# A nanobody against a Methanocella flavodoxin-like protein

The target was a flavodoxin-like domain-containing protein from Methanocella, possibly just one domain of it.

Target sequence: MKIGIIVHSQTGHNLAVAEALKAKLAAAGHSANIERINPVDPKQTDAKKIQIEKLPDLSAYDALVLAAPVQAFSLSNVMKAYLPHLPALNGKKVAIFVTKGLPFNWTGGNSSVSAIKNAVESKGGVVVGSELMAWGGDADRDKRIGDMVDRLSKLF

Starting nanobody, numbered sequentially along the chain: QVQLVESGGGLVQPGGSLRLSCAASGSNFIFVLMGWYRQAPGEQRESVASMLSNGRAHYADSVKGRFTISRDNAKNTVALQMNSLKPEDTAVYYCHAYRRIGYYYEGYWGQGTQVTVSS

Modelled complex:
């Protein structure tokens, strides 16, 4: 499959996961590209005013991964601003991953996944799975990333 | 530097009530999350109740309707009102808090206070 990994990454955490996932998908015989979304003005904090620097063309992808961090207990404002720009997805498979700083899923992780899922489904996409990961600075992080990207890669 | 100190633990009969309190010292910032964990002997530490600085709270299923968490952001305190106590609530209760530093979080623990529910 040709897979687009659409990622918002503020601290590099989601980008690191996206790179690991790209490598895993390539090893499984897929073609994967990372499409990083960035705001025109990184200081703008109002999601309704955020403009996306470059909207990726999703027409060439068979499937998608959408990824963002939790920020201020909800989906990042950049991803909130991006989601309305999703085209009709026409049954494309979509996987979701979200990174968070707090270890609790109720502090924005669950709501972030739901917001992405709802936007994808409203455009006719099919959510095939989702992952939440606390970024915590422990020695197991690389293992937790590896396990998560393995599970995500098997959704395709 | 930052120190969380619990108080209000003790021995109580089943059906009784206790109020736990936790005060933070050595900080001049508001914690984004304050809450309570508990640990019974031989068990893993589990979350009991937590509250964000905006007032949104979350409770473990086992304590919903019996426990009420509250906090005072100006004083950097958090409290747990525990009603209708049961023997299975017996544990050391730990205050726990998170500070936000930019896009990262730093966690703090108290030393714990014993709660014993026994006839």
């Amino acid at each position: 499959m040709k897979i687009g990994i659409i990622v918002h990454s503020q601290t590099g955490h989601n980008l690191a996961v996206a790179e690991a996932l790209k490598a895993k998908l390539a090893a499984a015989g897929h073609s994967a590209n990372i499409e990083r979304i960035n705001p025109v003005d990184p200081k703008q904090t109002d999601a309704k005013k955020i403009q996306i620097e470059k909207l990726p063309d999703l027409s060439a992808y068979d499937a998608l991964v959408l990824a963002a961090p939790v920020q201020a207990f909800s989906l990042s404002n950049v991803m909130k601003a991006y989601l309305p720009h999703l085209p009709a997805l026409n049954g494309k498979k979509v996987a979701i991953f979200v990174t968070k700083g707090l270890p609790f899923n109720w502090t924005g992780g669950n709501s972030s996944v739901s917001a992405i899922k709802n936007a994808v489904e409203s455009k006719g996409g099919v959510v095939v799975g989702s992952e939440l990961m606390a970024w915590g600075g422990d020695a197991d992080r690389d293992k937790r990333i590896g396990d998560m990207v393995d599970r995500l890669s098997k959704l395709f | 530097q930052v120190q969380l100190v619990e108080s209000g633990g003790g021995l109580v009969q089943p059906g009784g009530s206790l109020r736990l309190s936790c005060a933070a010292s050595g900080s001049n910032f508001i914690f984004v999350l304050m809450g309570w964990y508990r640990q019974a002997p031989g068990e893993q530490r589990e979350s009991v109740a937590s509250m964000l600085s905006n007032g949104r709270a979350h409770y473990a299923d086992s304590v919903k309707g019996r426990f009420t968490i509250s906090r005072d952001n100006a004083k950097n305190t958090v409290a747990l009102q525990m009603n209708s106590l049961k023997p299975e609530d017996t544990a050391v209760y730990y205050c726990h808090a998170y500070r936000r530093i930019g896009y990262y979080y730093e966690g703090y623990w108290g030393q714990g206070t014993q709660v014993t529910v026994s006839s």

All structures and binding outcomes here are computational predictions, and none was measured.

## The CDR2 and CDR3 loops

Trial 1 combined H58M in the binder's CDR2 with Y98V in CDR3, and predicted binding was reduced. Both replacements removed a ring capable of hydrogen bonding. However, neither the starting design nor the variant could be placed reliably on the target, so no contacts explained the loss. The starting design remained the parent, meaning the best design so far and the basis for the next trial.

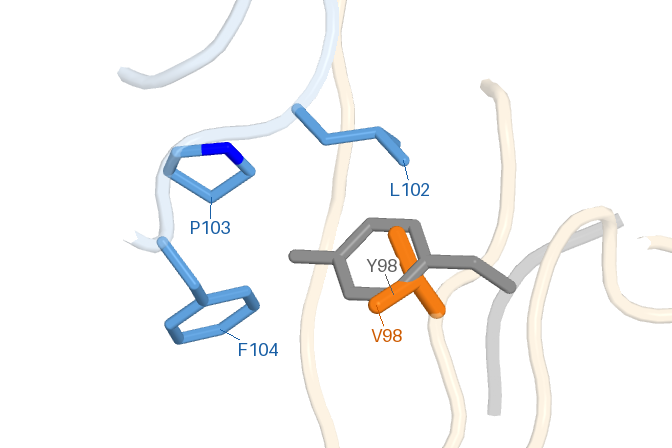
Y98V near the target's Leu102, Pro103 and Phe104, with the old side chain in gray, the new one in orange and target residues in blue. Each close-up shows one of several predicted models, with close polar atoms joined by dashes; the discussion ignores those that don't recur across predictions.

Trial 2 paired R56T in CDR2 with Y103W in CDR3, leaving predicted binding essentially unchanged. The binder's Thr56 grazed the target's Trp106, while its Trp103 lay against the target's Gln10, Thr11 and Gln71. The parent offered no dependable contacts for comparison, and the pair was not kept.

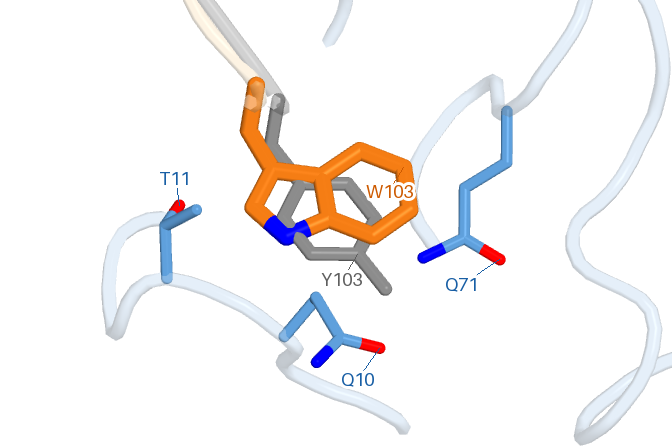
Y103W beside the target's Gln10, Thr11 and Gln71.

In trial 3, R56F was made alone, and predicted binding stayed about level. The binder's new phenylalanine rested against the target's Trp106. Two aromatic rings often pair well, but this contact brought no advantage over the parent, so Arg56 stayed.

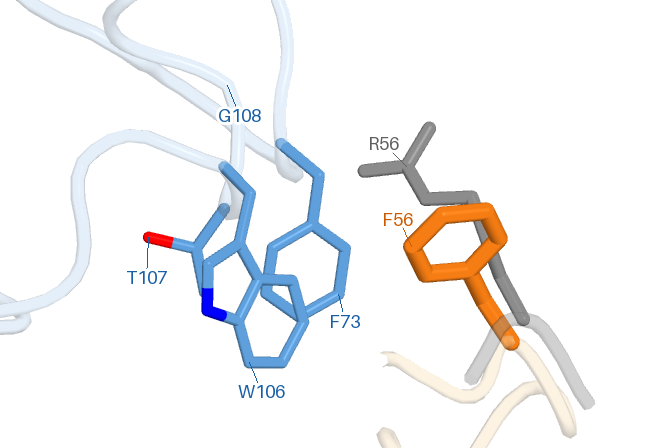
R56F with the target's Phe73, Trp106, Thr107 and Gly108.

## Around the target's Phe73 and Trp106

Trial 4 introduced V32A in CDR1, and predicted binding was improved. The nanobody now had a credible pose, with its Ala32 against the target's Phe73. Alanine keeps a nonpolar surface while shedding two of valine's carbons, which may have let the loop sit more comfortably beside that ring. This design became the parent.

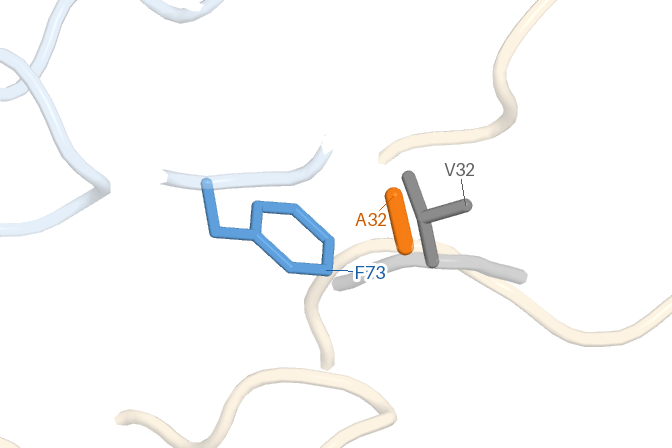
V32A next to the target's Phe73.

With L33I at the neighboring CDR1 position, trial 5 reduced predicted binding. The parent's Leu33 had nestled against the target's Phe104 and Trp106, whereas the variant had no dependable pose. Isoleucine matches leucine in size but branches closer to the backbone, so the fit against these rings probably depended on shape as well as hydrophobicity. Leu33 was retained.

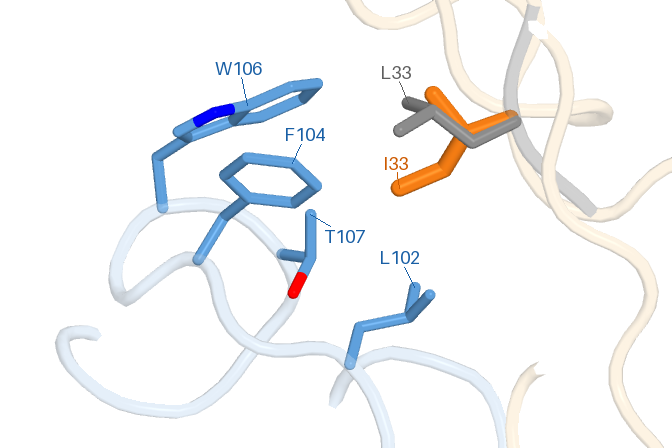
L33I overlaid on the parent's pose, with the target's Leu102, Phe104, Trp106 and Thr107.

Trial 6 made two CDR2 replacements, L52F and S53P, and predicted binding was greatly reduced. In the parent, Leu52 contacted the target's Phe73, Trp106 and Thr107, and Ser53 only brushed Phe73. The variant's placement was uncertain. Phenylalanine may have crowded the site, or proline may have constrained the loop, but the two effects could not be separated. Both were discarded.

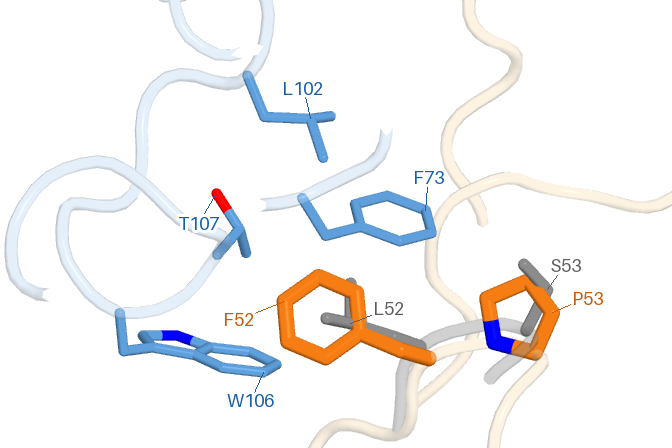
L52F and S53P overlaid on the parent's pose, near the target's Phe73, Leu102, Trp106 and Thr107.

L52N, tested alone in trial 7, also sharply reduced predicted binding. The contacts of the binder's Leu52 gave way to an unreliable pose. Asparagine has roughly leucine's outline, but its polar amide was probably a poor substitute for hydrocarbon against the target's Phe73 and Trp106. The parent stood.

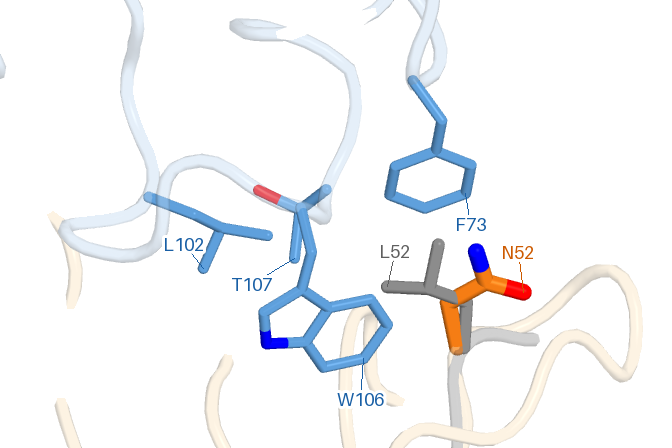
L52N overlaid on the parent's pose, among the target's Phe73, Leu102, Trp106 and Thr107.

Trial 8 turned to CDR3 with Y103F, and predicted binding was effectively unchanged. The binder's ring touched the target's Thr11 with or without its hydroxyl, suggesting that the hydroxyl contributed little in this parent. Tyr103 was left in place.

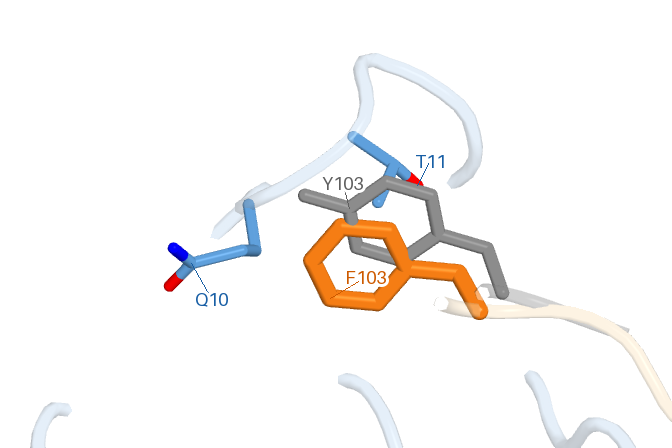
Y103F beside the target's Gln10 and Thr11.

In trial 9, A32Y in CDR1 left predicted binding much reduced. The parent's Ala32 had sat against the target's Phe73, but the tyrosine variant found no convincing placement. Together with trial 4, this suggested that the position had little room for a larger side chain. Alanine stayed.

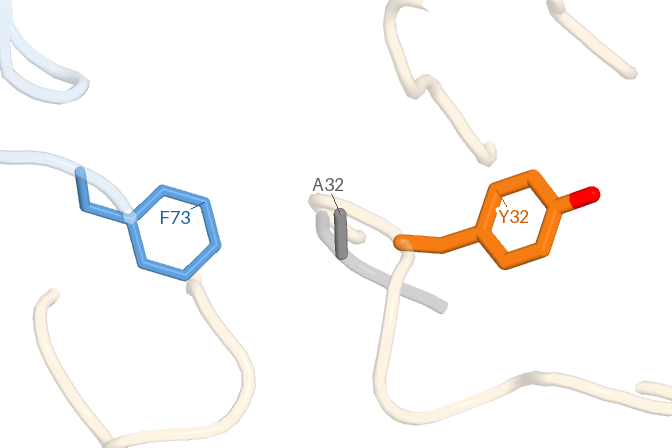
A32Y overlaid on the parent's pose, next to the target's Phe73.

Trial 10 tested L52M in CDR2, and predicted binding was again greatly reduced. Methionine is hydrophobic and close to leucine in volume, yet the pose became uncertain. Its unbranched, flexible chain may not have reproduced the way the binder's Leu52 met the target's Phe73, Trp106 and Thr107. Hydrophobicity alone appeared insufficient, and leucine was kept.

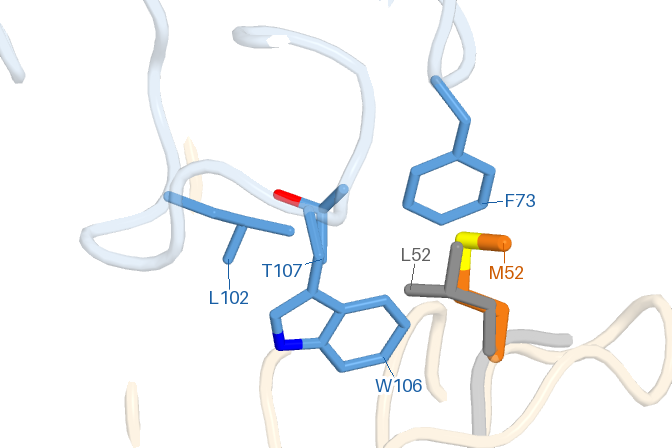
L52M with the target's Phe73, Leu102, Trp106 and Thr107.

## CDR3 and the rest of the binding face

Trial 11 brought together R100Q and Y105V in CDR3, and predicted binding was improved. The binder's Arg100 had made no consistent contact, whereas the shorter, neutral Gln100 leaned on the target's Leu102. The binder's Val105 preserved the contacts that Tyr105 had made with the target's Gly101 and Leu102.

The effect also reached the binder's Tyr103, which left the target's Thr11, gained contacts with His13 and Thr99, and formed a hydrogen bond to Thr99. Removing charge and bulk may have let CDR3 settle differently, though neither replacement could be credited alone. Both were carried into the new parent.

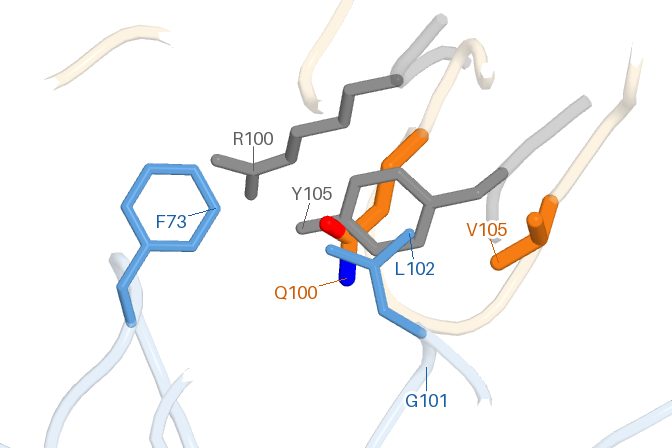
R100Q and Y105V near the target's Phe73, Gly101 and Leu102.

L33A in CDR1 followed in trial 12, with predicted binding strongly reduced. Alanine probably could not span the distance to the target's Phe104 and Trp106 as the binder's Leu33 had, and the variant lacked a reliable pose. With the isoleucine result, this suggested that both leucine's reach and its shape mattered. The replacement was dropped.

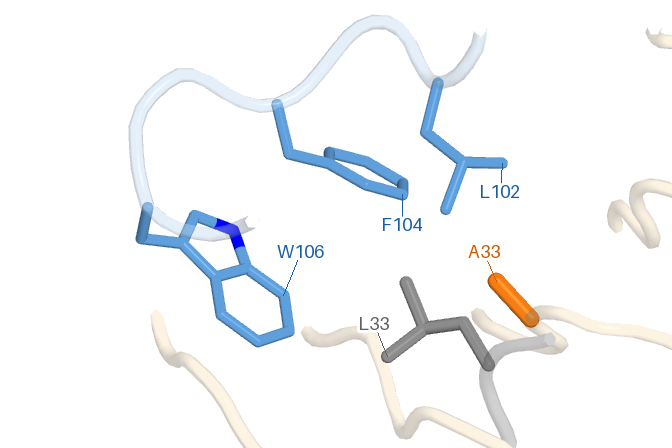
L33A with the target's Leu102, Phe104 and Trp106.

Trial 13 made G107L in CDR3, which improved predicted binding. Neither residue touched the target consistently, and the only contact change was that the binder's Tyr103 lost touch with the target's Gly101. The contacts therefore did not explain the gain. Leucine allows fewer backbone conformations than glycine and might have steadied the loop. This variant became the parent.

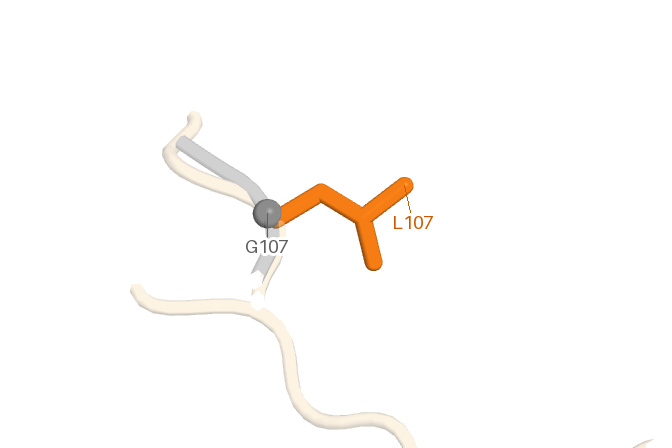
G107L, with no target residue close enough to be drawn.

In trial 14, S50Y in CDR2 cut predicted binding sharply. The parent's small Ser50 lay against the target's Trp106, and the variant could not be placed with confidence. A tyrosine ring probably took up room that the tryptophan needed. Serine remained.

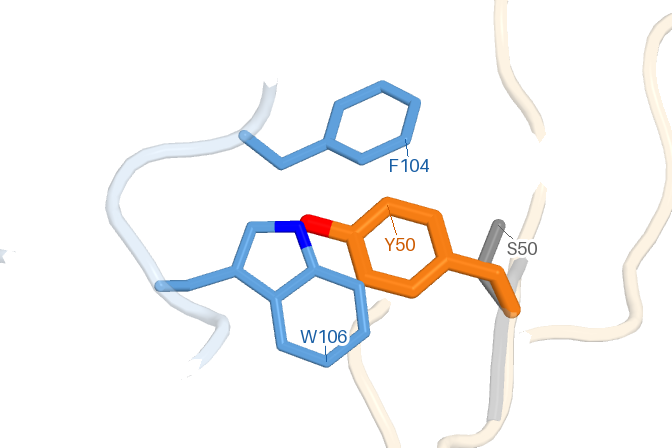
S50Y overlaid on the parent's pose, near the target's Phe104 and Trp106.

Trial 15 tried Y103V in CDR3, and predicted binding was reduced. The parent's Tyr103 contacted the target's His13, Pro69, Thr99, Lys100 and Trp135, with a hydrogen bond to Thr99. Valine kept only the His13 and Trp135 contacts. The binder's neighboring Tyr104 also came to touch those two residues, but this apparently did not compensate.

Valine probably lacked the reach of a ring, and it has no hydroxyl. The phenylalanine of trial 8 was tested before the Thr99 hydrogen bond appeared, so that bond's own value remained unknown. Tyr103 was retained.

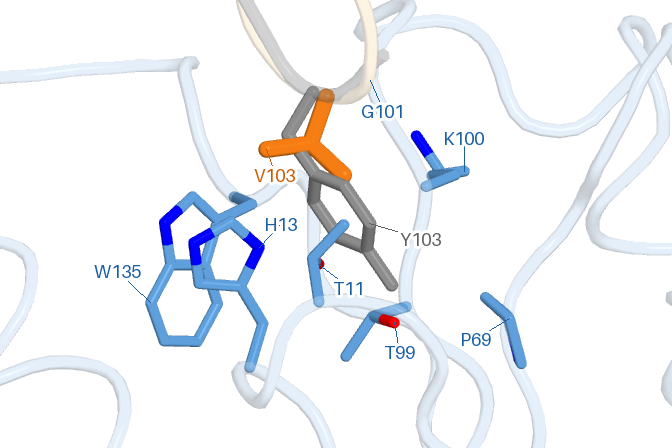
Y103V among the target's His13, Pro69, Thr99, Lys100 and Trp135.

Trial 16 combined A32V in CDR1 with R56I in CDR2, and predicted binding was greatly reduced. The binder's Val32 kept the contact with the target's Phe73 and added one with Leu102. The binder's Arg56 had lain against the target's Trp106 and hydrogen-bonded to the backbone of Phe73, whereas Ile56 lost that bond and only skimmed Trp106.

Either replacement could have contributed. Valine had already fared worse than alanine at position 32, and the earlier neutral trials at position 56 used a parent with no settled pose. Neither replacement was kept.

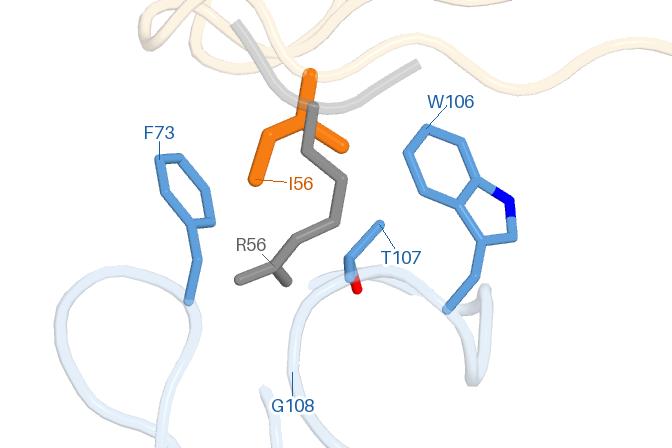
R56I with the target's Phe73, Trp106, Thr107 and Gly108.

## What the target wants from a binder

The best design came from trial 13 and carried V32A, R100Q, Y105V and G107L. Its predicted binding was greatly improved over the start, although its interface was modelled with only moderate confidence.

Final sequence: QVQLVESGGGLVQPGGSLRLSCAASGSNFIFALMGWYRQAPGEQRESVASMLSNGRAHYADSVKGRFTISRDNAKNTVALQMNSLKPEDTAVYYCHAYRQIGYYVELYWGQGTQVTVSS

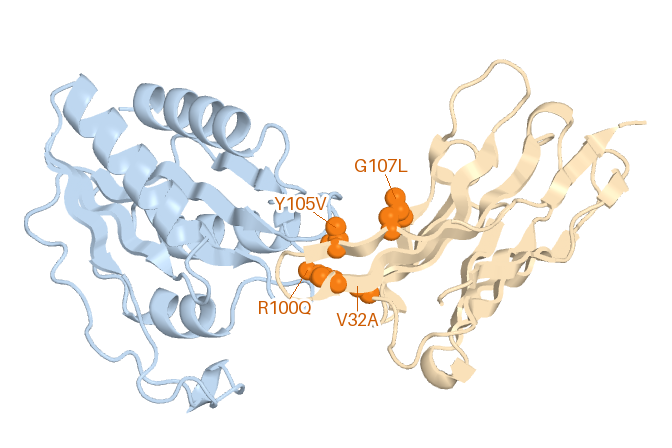
The whole final complex, with the target in pale blue, the binder in pale orange and the side chains that differ from the start as orange spheres.

The predictions favored a close fit around the target's exposed aromatic residues, Phe73, Phe104 and Trp106. On the binder, that meant leucine at positions 33 and 52, with small side chains at 32 (alanine) and 50 (serine). The binder's Arg56 supplied a backbone hydrogen bond to Phe73, while its Asn54 touched Phe73 and its His58 touched Trp106. The individual value of those three residues was not established.

In CDR3, the predictions favored tyrosine over valine at position 103, reaching toward the target's His13, Thr99 and Trp135. The binder's Tyr98 covered the target's Leu102, Pro103 and Phe104, but was never replaced alone. The binder's Gln100 and Val105 were favored as a pair beside the target's Leu102, and its Leu107 was favored despite having no steady contact.

The predictions argued against bulky rings at binder positions 32 and 50, against shortening 33 or 103, and against restoring Val32 together with Ile56. They also disfavored polar asparagine at 52 and even conservative substitutes for the two leucines, isoleucine at 33 and methionine at 52.